User: The target is an HTH arsR-type domain-containing protein.

Target sequence: MSGYAVHMASRTSTELVHPDVADLDFATVLAALGDPVRLAIVARLADADPAVGLACTTFALPVSKSTQSGHFRTLREAGIIRQRDEGTRRYNSLRRTDLDARFPGLLTLAIPQGRKVIENWCER

Starting minibinder: DDSDDLKELIRFALQLIDIFMKQIKKNGGDKEVPSREAEALFKFFKLIFDQFKNNADDDDDDD

Folding the sequences together gives this model.
Amino acid sequence: MSGYAVHMASRTSTELVHPDVADLDFATVLAALGDPVRLAIVARLADADPAVGLACTTFALPVSKSTQSGHFRTLREAGIIRQRDEGTRRYNSLRRTDLDARFPGLLTLAIPQGRKVIENWCER
Amino acid sequence: DDSDDLKELIRFALQLIDIFMKQIKKNGGDKEVPSREAEALFKFFKLIFDQFKNNADDDDDDD
Repeated sequence: MSGYAVHMASRTSTELVHPDVADLDFATVLAALGDPVRLAIVARLADADPAVGLACTTFALPVSKSTQSGHFRTLREAGIIRQRDEGTRRYNSLRRTDLDARFPGLLTLAIPQGRKVIENWCER
Repeated sequence: DDSDDLKELIRFALQLIDIFMKQIKKNGGDKEVPSREAEALFKFFKLIFDQFKNNADDDDDDD
């Protein structure tokens, strides 16, 4: 109701919801990692500069744009990535410190598997 | 060789189970495994197992 009366120009980036570290849920995180596309995203982010991250447009994923958006949302809402908007670009970074603190060893197992997914996508 | 790949898969599975069991115990010390956690574990391992199978015989045939 109030959305019509309130000008929506106030903020878009602050509408990105990220779970607090204490609220990270193991089943949710594990389920989010149980997809080849999401594993590949995680592996790409693990190799990126953590201070900068990777813009959503830098991912060459073999899925539709709407499916890609859903994958990033799943990772964000699980607490695996943090998203930030800078101008017209959305950047993604891995919440490695938080995940390593809550689920020691999980990312260490997951990242090499995501790299294997990326290799399988390459034609050689 | 194939023997080393199988050993890697087994090692991965054992490490994953170890992480899983530690998280279940941390959440309450109960041996009861909720279906959400079990389903997530199964799907994650199945994904990795499928990758293992796909890589085992890739000899550039491009089928």

All structures and outcomes here are computed, and none is confirmed by experiment. What do the binder edits R11E, Q15E and I48M do?

Expert: This mutant ranks lower than the start, which remains the incumbent. Originally, Q15 on binder helix 1 rests against target L109, I48 on helix 2 meets target Q113, and R11 has no consistent partner. The mutant cannot be placed reliably, so its contacts are unknown, though a charge beside the target's leucine may be costly.

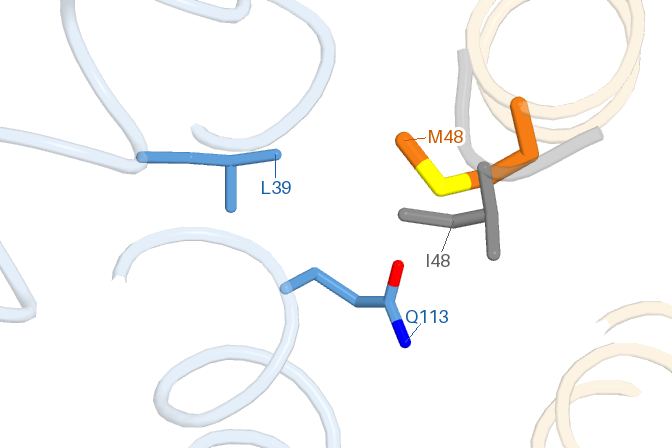
Binder edit I48M is shown near target L39 and Q113, with the old side chain gray, the new one orange and target residues blue. Dashes in these pictures mark polar contacts in a single prediction; the text counts only contacts that most of the models share.

User: What about F12H, F20A and L41F?

Expert: Predicted binding is reduced. In the incumbent, F12 lies against target L109 and Q113, F20 against target F26, and L41 against target L30. No trustworthy arrangement emerges for the mutant, perhaps because it gives up hydrophobic surface at two sites and crowds the third.

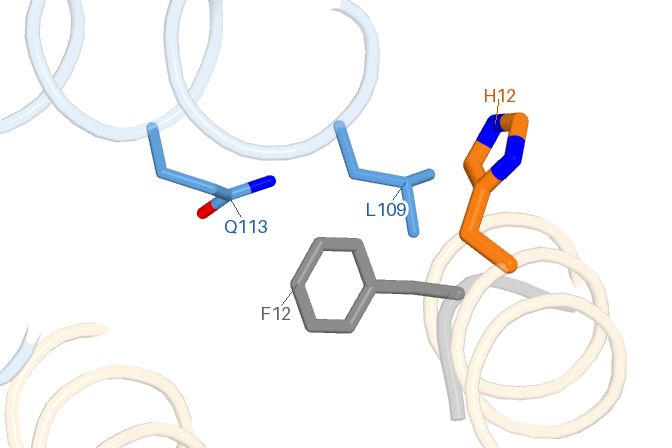
F12H is overlaid on the earlier pose beside target L109 and Q113.

User: And F20E, A40T and L47A?

Expert: The mutant ranks far lower. Binder L47 originally covers target G34, D35, P36 and L39, while A40 sits against target L30 and A31. The new placement is uncertain, but alanine probably leaves L47's patch exposed, and glutamate is a poor match for target F26.

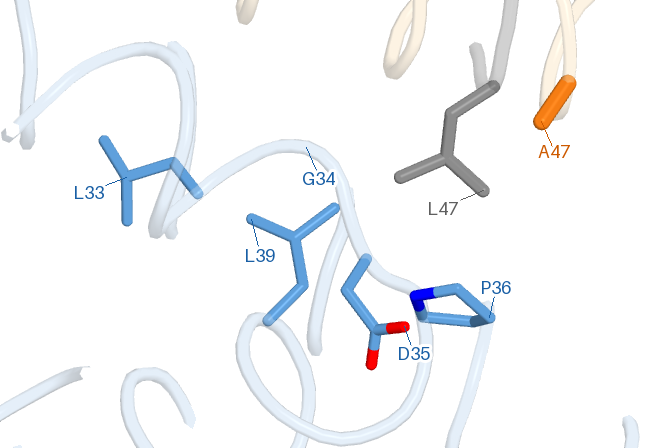
L47A is overlaid on the earlier pose beside target L33, G34, D35, P36 and L39.

User: How do F12L, A40F and I48V fare?

Expert: They are computed to be strongly unfavorable, with no dependable docking. Two edits shrink side chains that meet target Q113, while A40F puts a ring where a methyl group meets target L30 and A31. Either looser packing or crowding could be responsible.

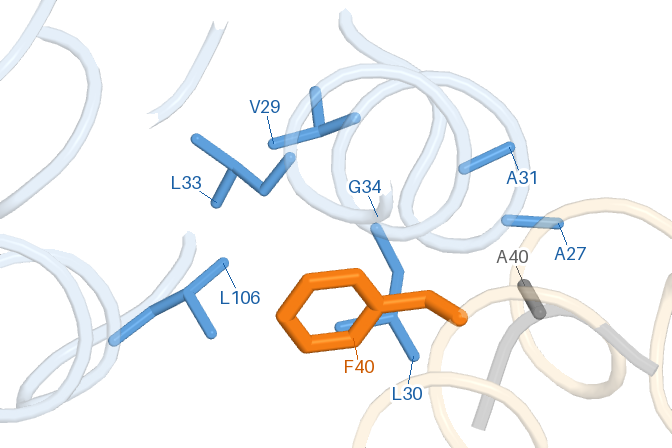
A40F is overlaid on the earlier pose among target residues including A27, L30 and A31.

User: What happens with D1S, L47F and D58K?

Expert: This mutant is predicted to bind much more tightly and becomes the incumbent, with all three edits. F47 covers the same target residues as the leucine, G34, D35, P36 and L39, and its flat ring plausibly suits the proline and the exposed glycine backbone. Positions 1 and 58 lack persistent contacts before and after, though their change in charge may contribute.

Elsewhere, binder I19 gains target L106, and F44 trades target L39 for G34. Binder F20 and E37 lose their packing against target F26 and A27, respectively.

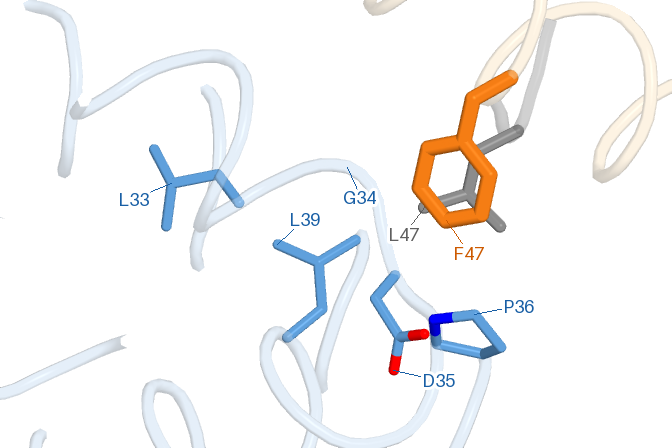
L47F is shown with target L33, G34, D35, P36 and L39.

User: What of L16V, R36E and F47Y?

Expert: Predicted binding drops sharply, and the binder's position is unresolved. The incumbent's R36 forms a salt bridge with target D25, which glutamate would be expected to repel. Valine also shortens the reach toward target L109, and tyrosine adds a hydroxyl to accommodate near target P36.

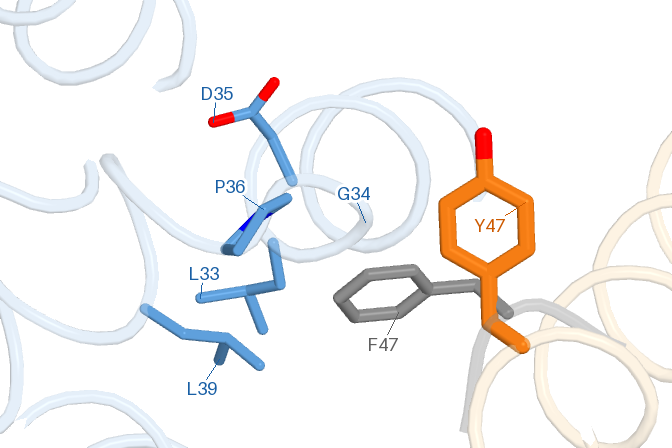
F47Y is overlaid on the earlier pose beside target L33, G34, D35, P36 and L39.

User: And E37D, L41V and D62K?

Expert: The mutant ranks higher, and all three edits pass into the new incumbent. On helix 2, D37 keeps the contact with target F26 but no longer holds a negative charge close to target D25. V41 reaches target F26 as well as the L30 that leucine meets. Less repulsion and a snugger fit are both plausible causes. Position 62, in the tail, has no stable contact either way.

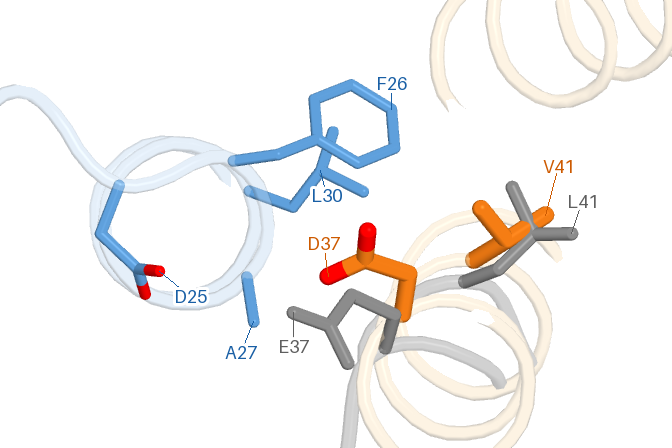
E37D and L41V are shown with target D25, F26, A27 and L30.

User: What do K7E, K26A and N54D do?

Expert: Predicted binding is essentially unchanged, so the incumbent stays. Alanine removes the hydrogen bond from binder K26 to the backbone of target R102, suggesting that this bond adds little. Positions 7 and 54 engage no target residue consistently in either design.

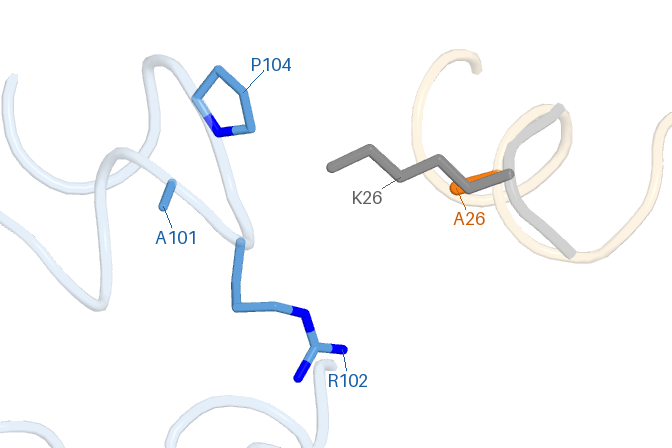
K26A is shown with target A101, R102 and P104.

User: How about F12Y, Q15N and D37S?

Expert: This combination is predicted to bind more weakly. Y12 retains target L109 and Q113 and adds a hydrogen bond to the L109 backbone. N15 still meets target L109, and S37 target F26. The contacts do not explain the decline, although a new hydrogen bond need not repay the cost of taking a hydroxyl out of water.

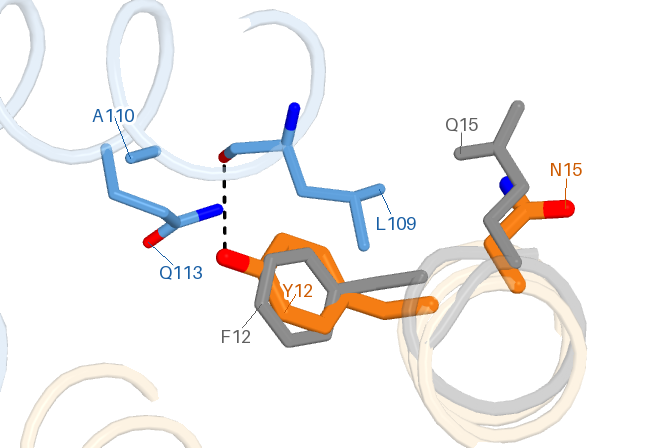
F12Y and Q15N are shown with target L109, A110 and Q113.

User: And F12Y with F20Y and R36T?

Expert: Together they rank far lower. Y12 keeps its packing partners, and Y20 meets target F26 more fully than F20 does. T36, however, loses the salt bridge to target D25 and only grazes target A27, making it a likely contributor. Binder K58 also moves away from the like charge of target R124, evidently without compensating.

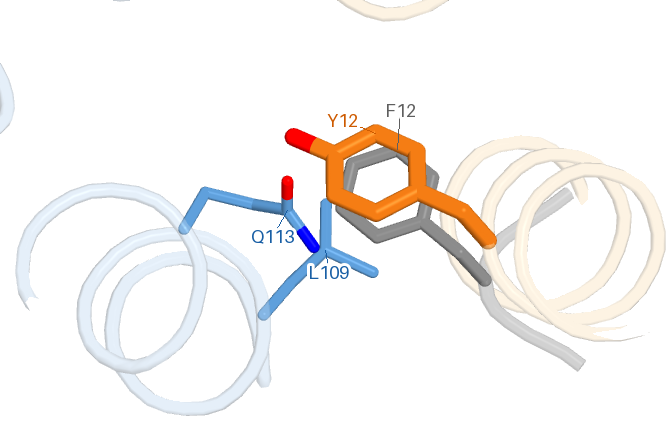
F12Y is shown with target L109 and Q113.

User: What follows from E8D, F44H and Q51N?

Expert: They are predicted to destabilize the complex greatly. D8 preserves the salt bridge with target K116, while N51 gives up faint contacts with target P36 and V117. H44 keeps target L30 and L33 and hydrogen bonds to the L30 backbone, but loses G34. A polar ring probably suits this leucine patch poorly. Binder L16 gains target L30, but the hydrogen bonds from binder Q23 and N55 to target R102 and N120 disappear.

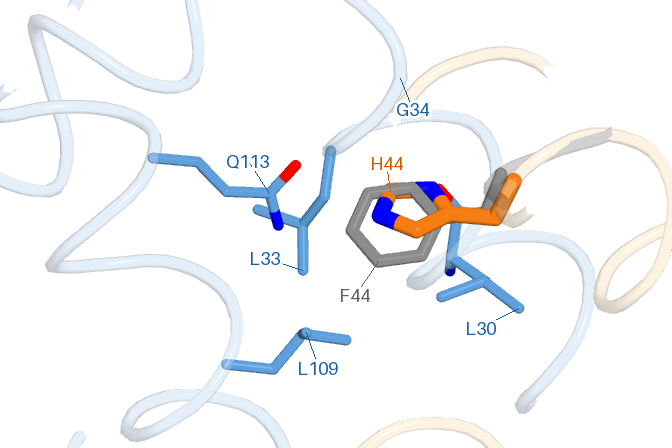
F44H is shown with target L30, L33, G34, L109 and Q113.

User: What about I19V, R36Y and F44L?

Expert: Predicted binding is much reduced, with no reliable binding geometry. In the incumbent, I19 spans target F26, G105 and L106, and F44 covers target L30, L33 and G34. Smaller side chains may underfill both sites, and tyrosine cannot replace the arginine's charge opposite target D25.

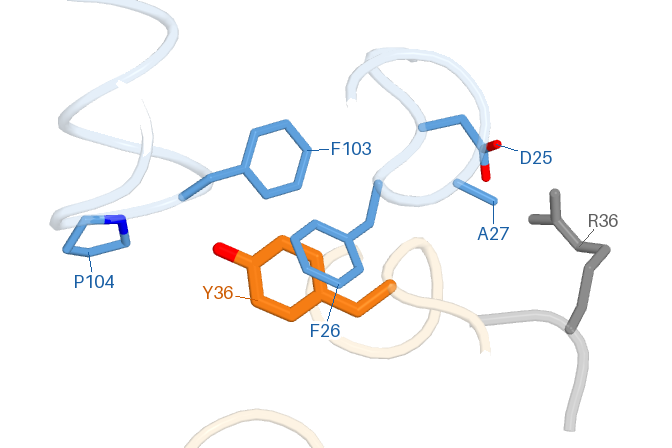
R36Y is overlaid on the earlier pose beside target D25, F26, A27, F103 and P104.

User: How do L16A, I48R and K58R compare?

Expert: The mutant ranks far below the incumbent. A16 only brushes target L109, possibly leaving a gap where leucine sits. R48 keeps target Q113, adding a hydrogen bond to it and a contact with target L39. R58 stays near the positive target R124 but loses the lysine's packing there. Binder D5 gains a salt bridge with target K116, while the hydrogen bonds of binder Q23 and N55 are lost.

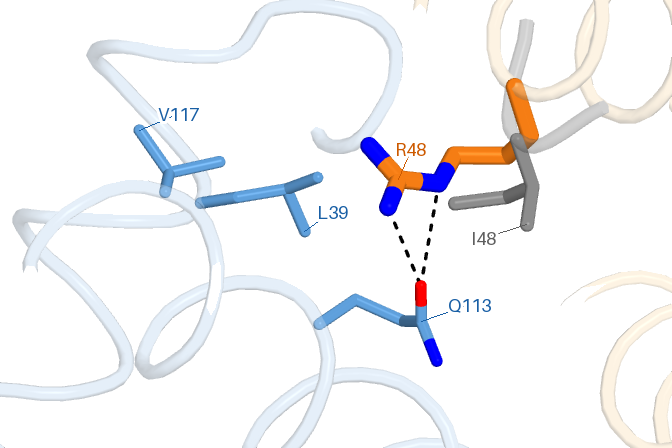
I48R is shown with target L39, Q113 and V117.

User: And F12Y, F20L and R36H?

Expert: These edits are computed to be unfavorable. Y12 adds a hydrogen bond to the backbone of target L109, and L20, like F20, hardly reaches target F26. H36 holds on to target A27 but loses the salt bridge with D25, which again suggests that this charge pair matters.

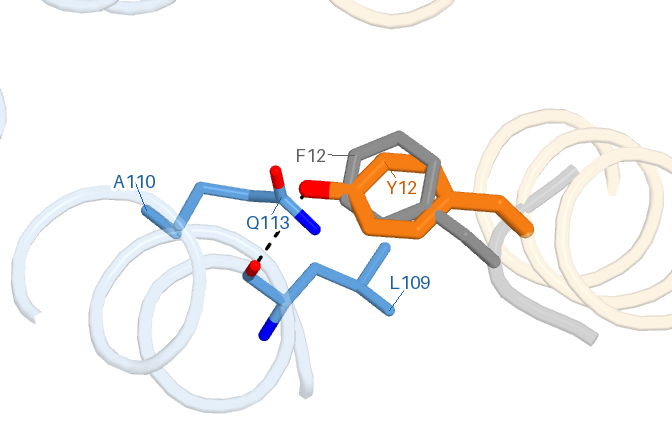
F12Y is shown with target L109, A110 and Q113.

User: What happens with F12V, A40H and K58S?

Expert: The mutant is predicted to bind far more weakly, and the binder shifts on the target. V12 keeps target L109 but exchanges Q113 for G105. H40 meets target A31 instead of A27 and L30, and S58 leaves target R124. Binder E8 loses its salt bridge, L9 replaces Q15 and L16 against target L109, and L16 moves to target F26 and L106. Less bulk at 12 and more at 40 may tilt the helices.

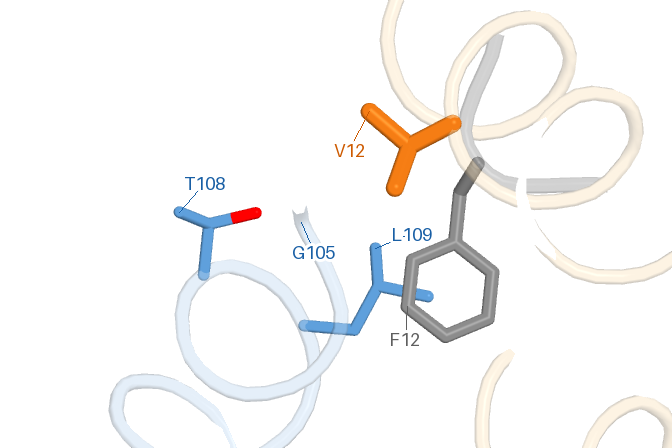
F12V is shown with target G105, T108 and L109, with the old binder overlaid on the new pose.

User: What of Q23I, D37L and V41T?

Expert: The mutant ranks about level with the incumbent, which is kept. I23 retains target F26 and F103, and L37 retains F26. T41 only skims target F26 and L30, and binder A40 loses target L30. Binder positions 23 and 26 both lose their hydrogen bonds to the target R102 backbone. These contacts may be dispensable, or the added hydrophobic surface may offset their loss.

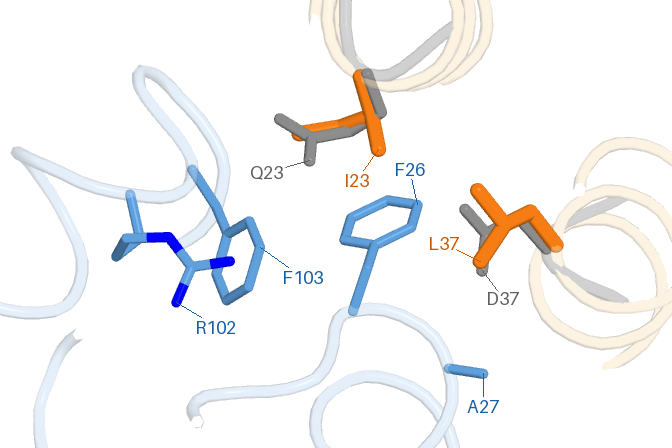
Q23I and D37L are shown with target F26, A27, R102 and F103.

User: And R36Y, F44I and K58D?

Expert: Predicted binding is greatly reduced, and no convincing complex emerges. Aspartate at 58 could in principle complement target R124. Any such gain is probably outweighed by removing the charge facing target D25 and the ring covering target L30, L33 and G34.

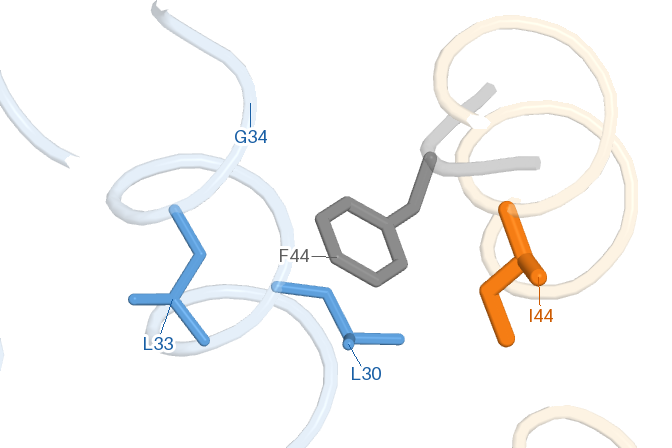
F44I is overlaid on the earlier pose beside target L30, L33 and G34.

User: Which design ranks highest overall, and what does this target want?

Expert: The incumbent, carrying D1S, E37D, L41V, L47F, D58K and D62K, ranks far above the start and has a confidently predicted interface.

Its sequence: SDSDDLKELIRFALQLIDIFMKQIKKNGGDKEVPSRDAEAVFKFFKFIFDQFKNNADKDDDKD

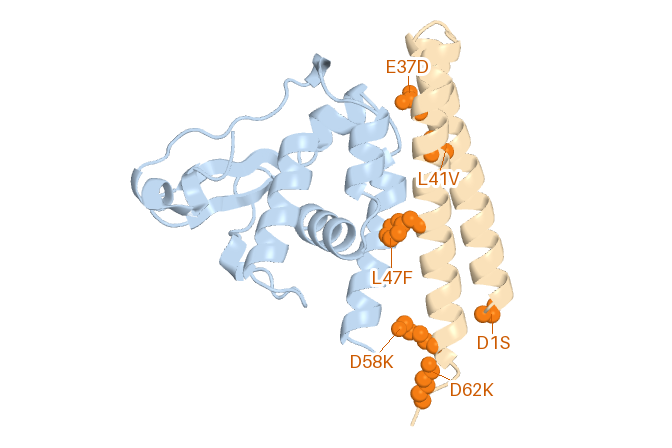
The final complex is shown with the target pale blue, the binder pale orange and side chains that differ from the start as orange spheres.

The predictions favor a hydrophobic face across both helices, flanked by complementary charges. Because every mutant combines edits, individual preferences are inferences.

On helix 1, they favor F12 and L16 against target L109, and I19 against target F26, G105 and L106. On helix 2, they favor a small A40 and a compact V41 by target L30, F44 over target L30 and L33, F47 over target P36 and L39, and I48 by target Q113. Around this core, binder R36 pairs with target D25, and an acid at binder position 8 pairs with target K116. Binder positions 23, 26 and 37 appear more tolerant, though 37 seems better without a negative charge reaching toward target D25.

The predictions argue against replacing binder R36, enlarging A40, or making the core at 12, 16, 44 and 47 smaller or more polar, even when that adds a hydrogen bond.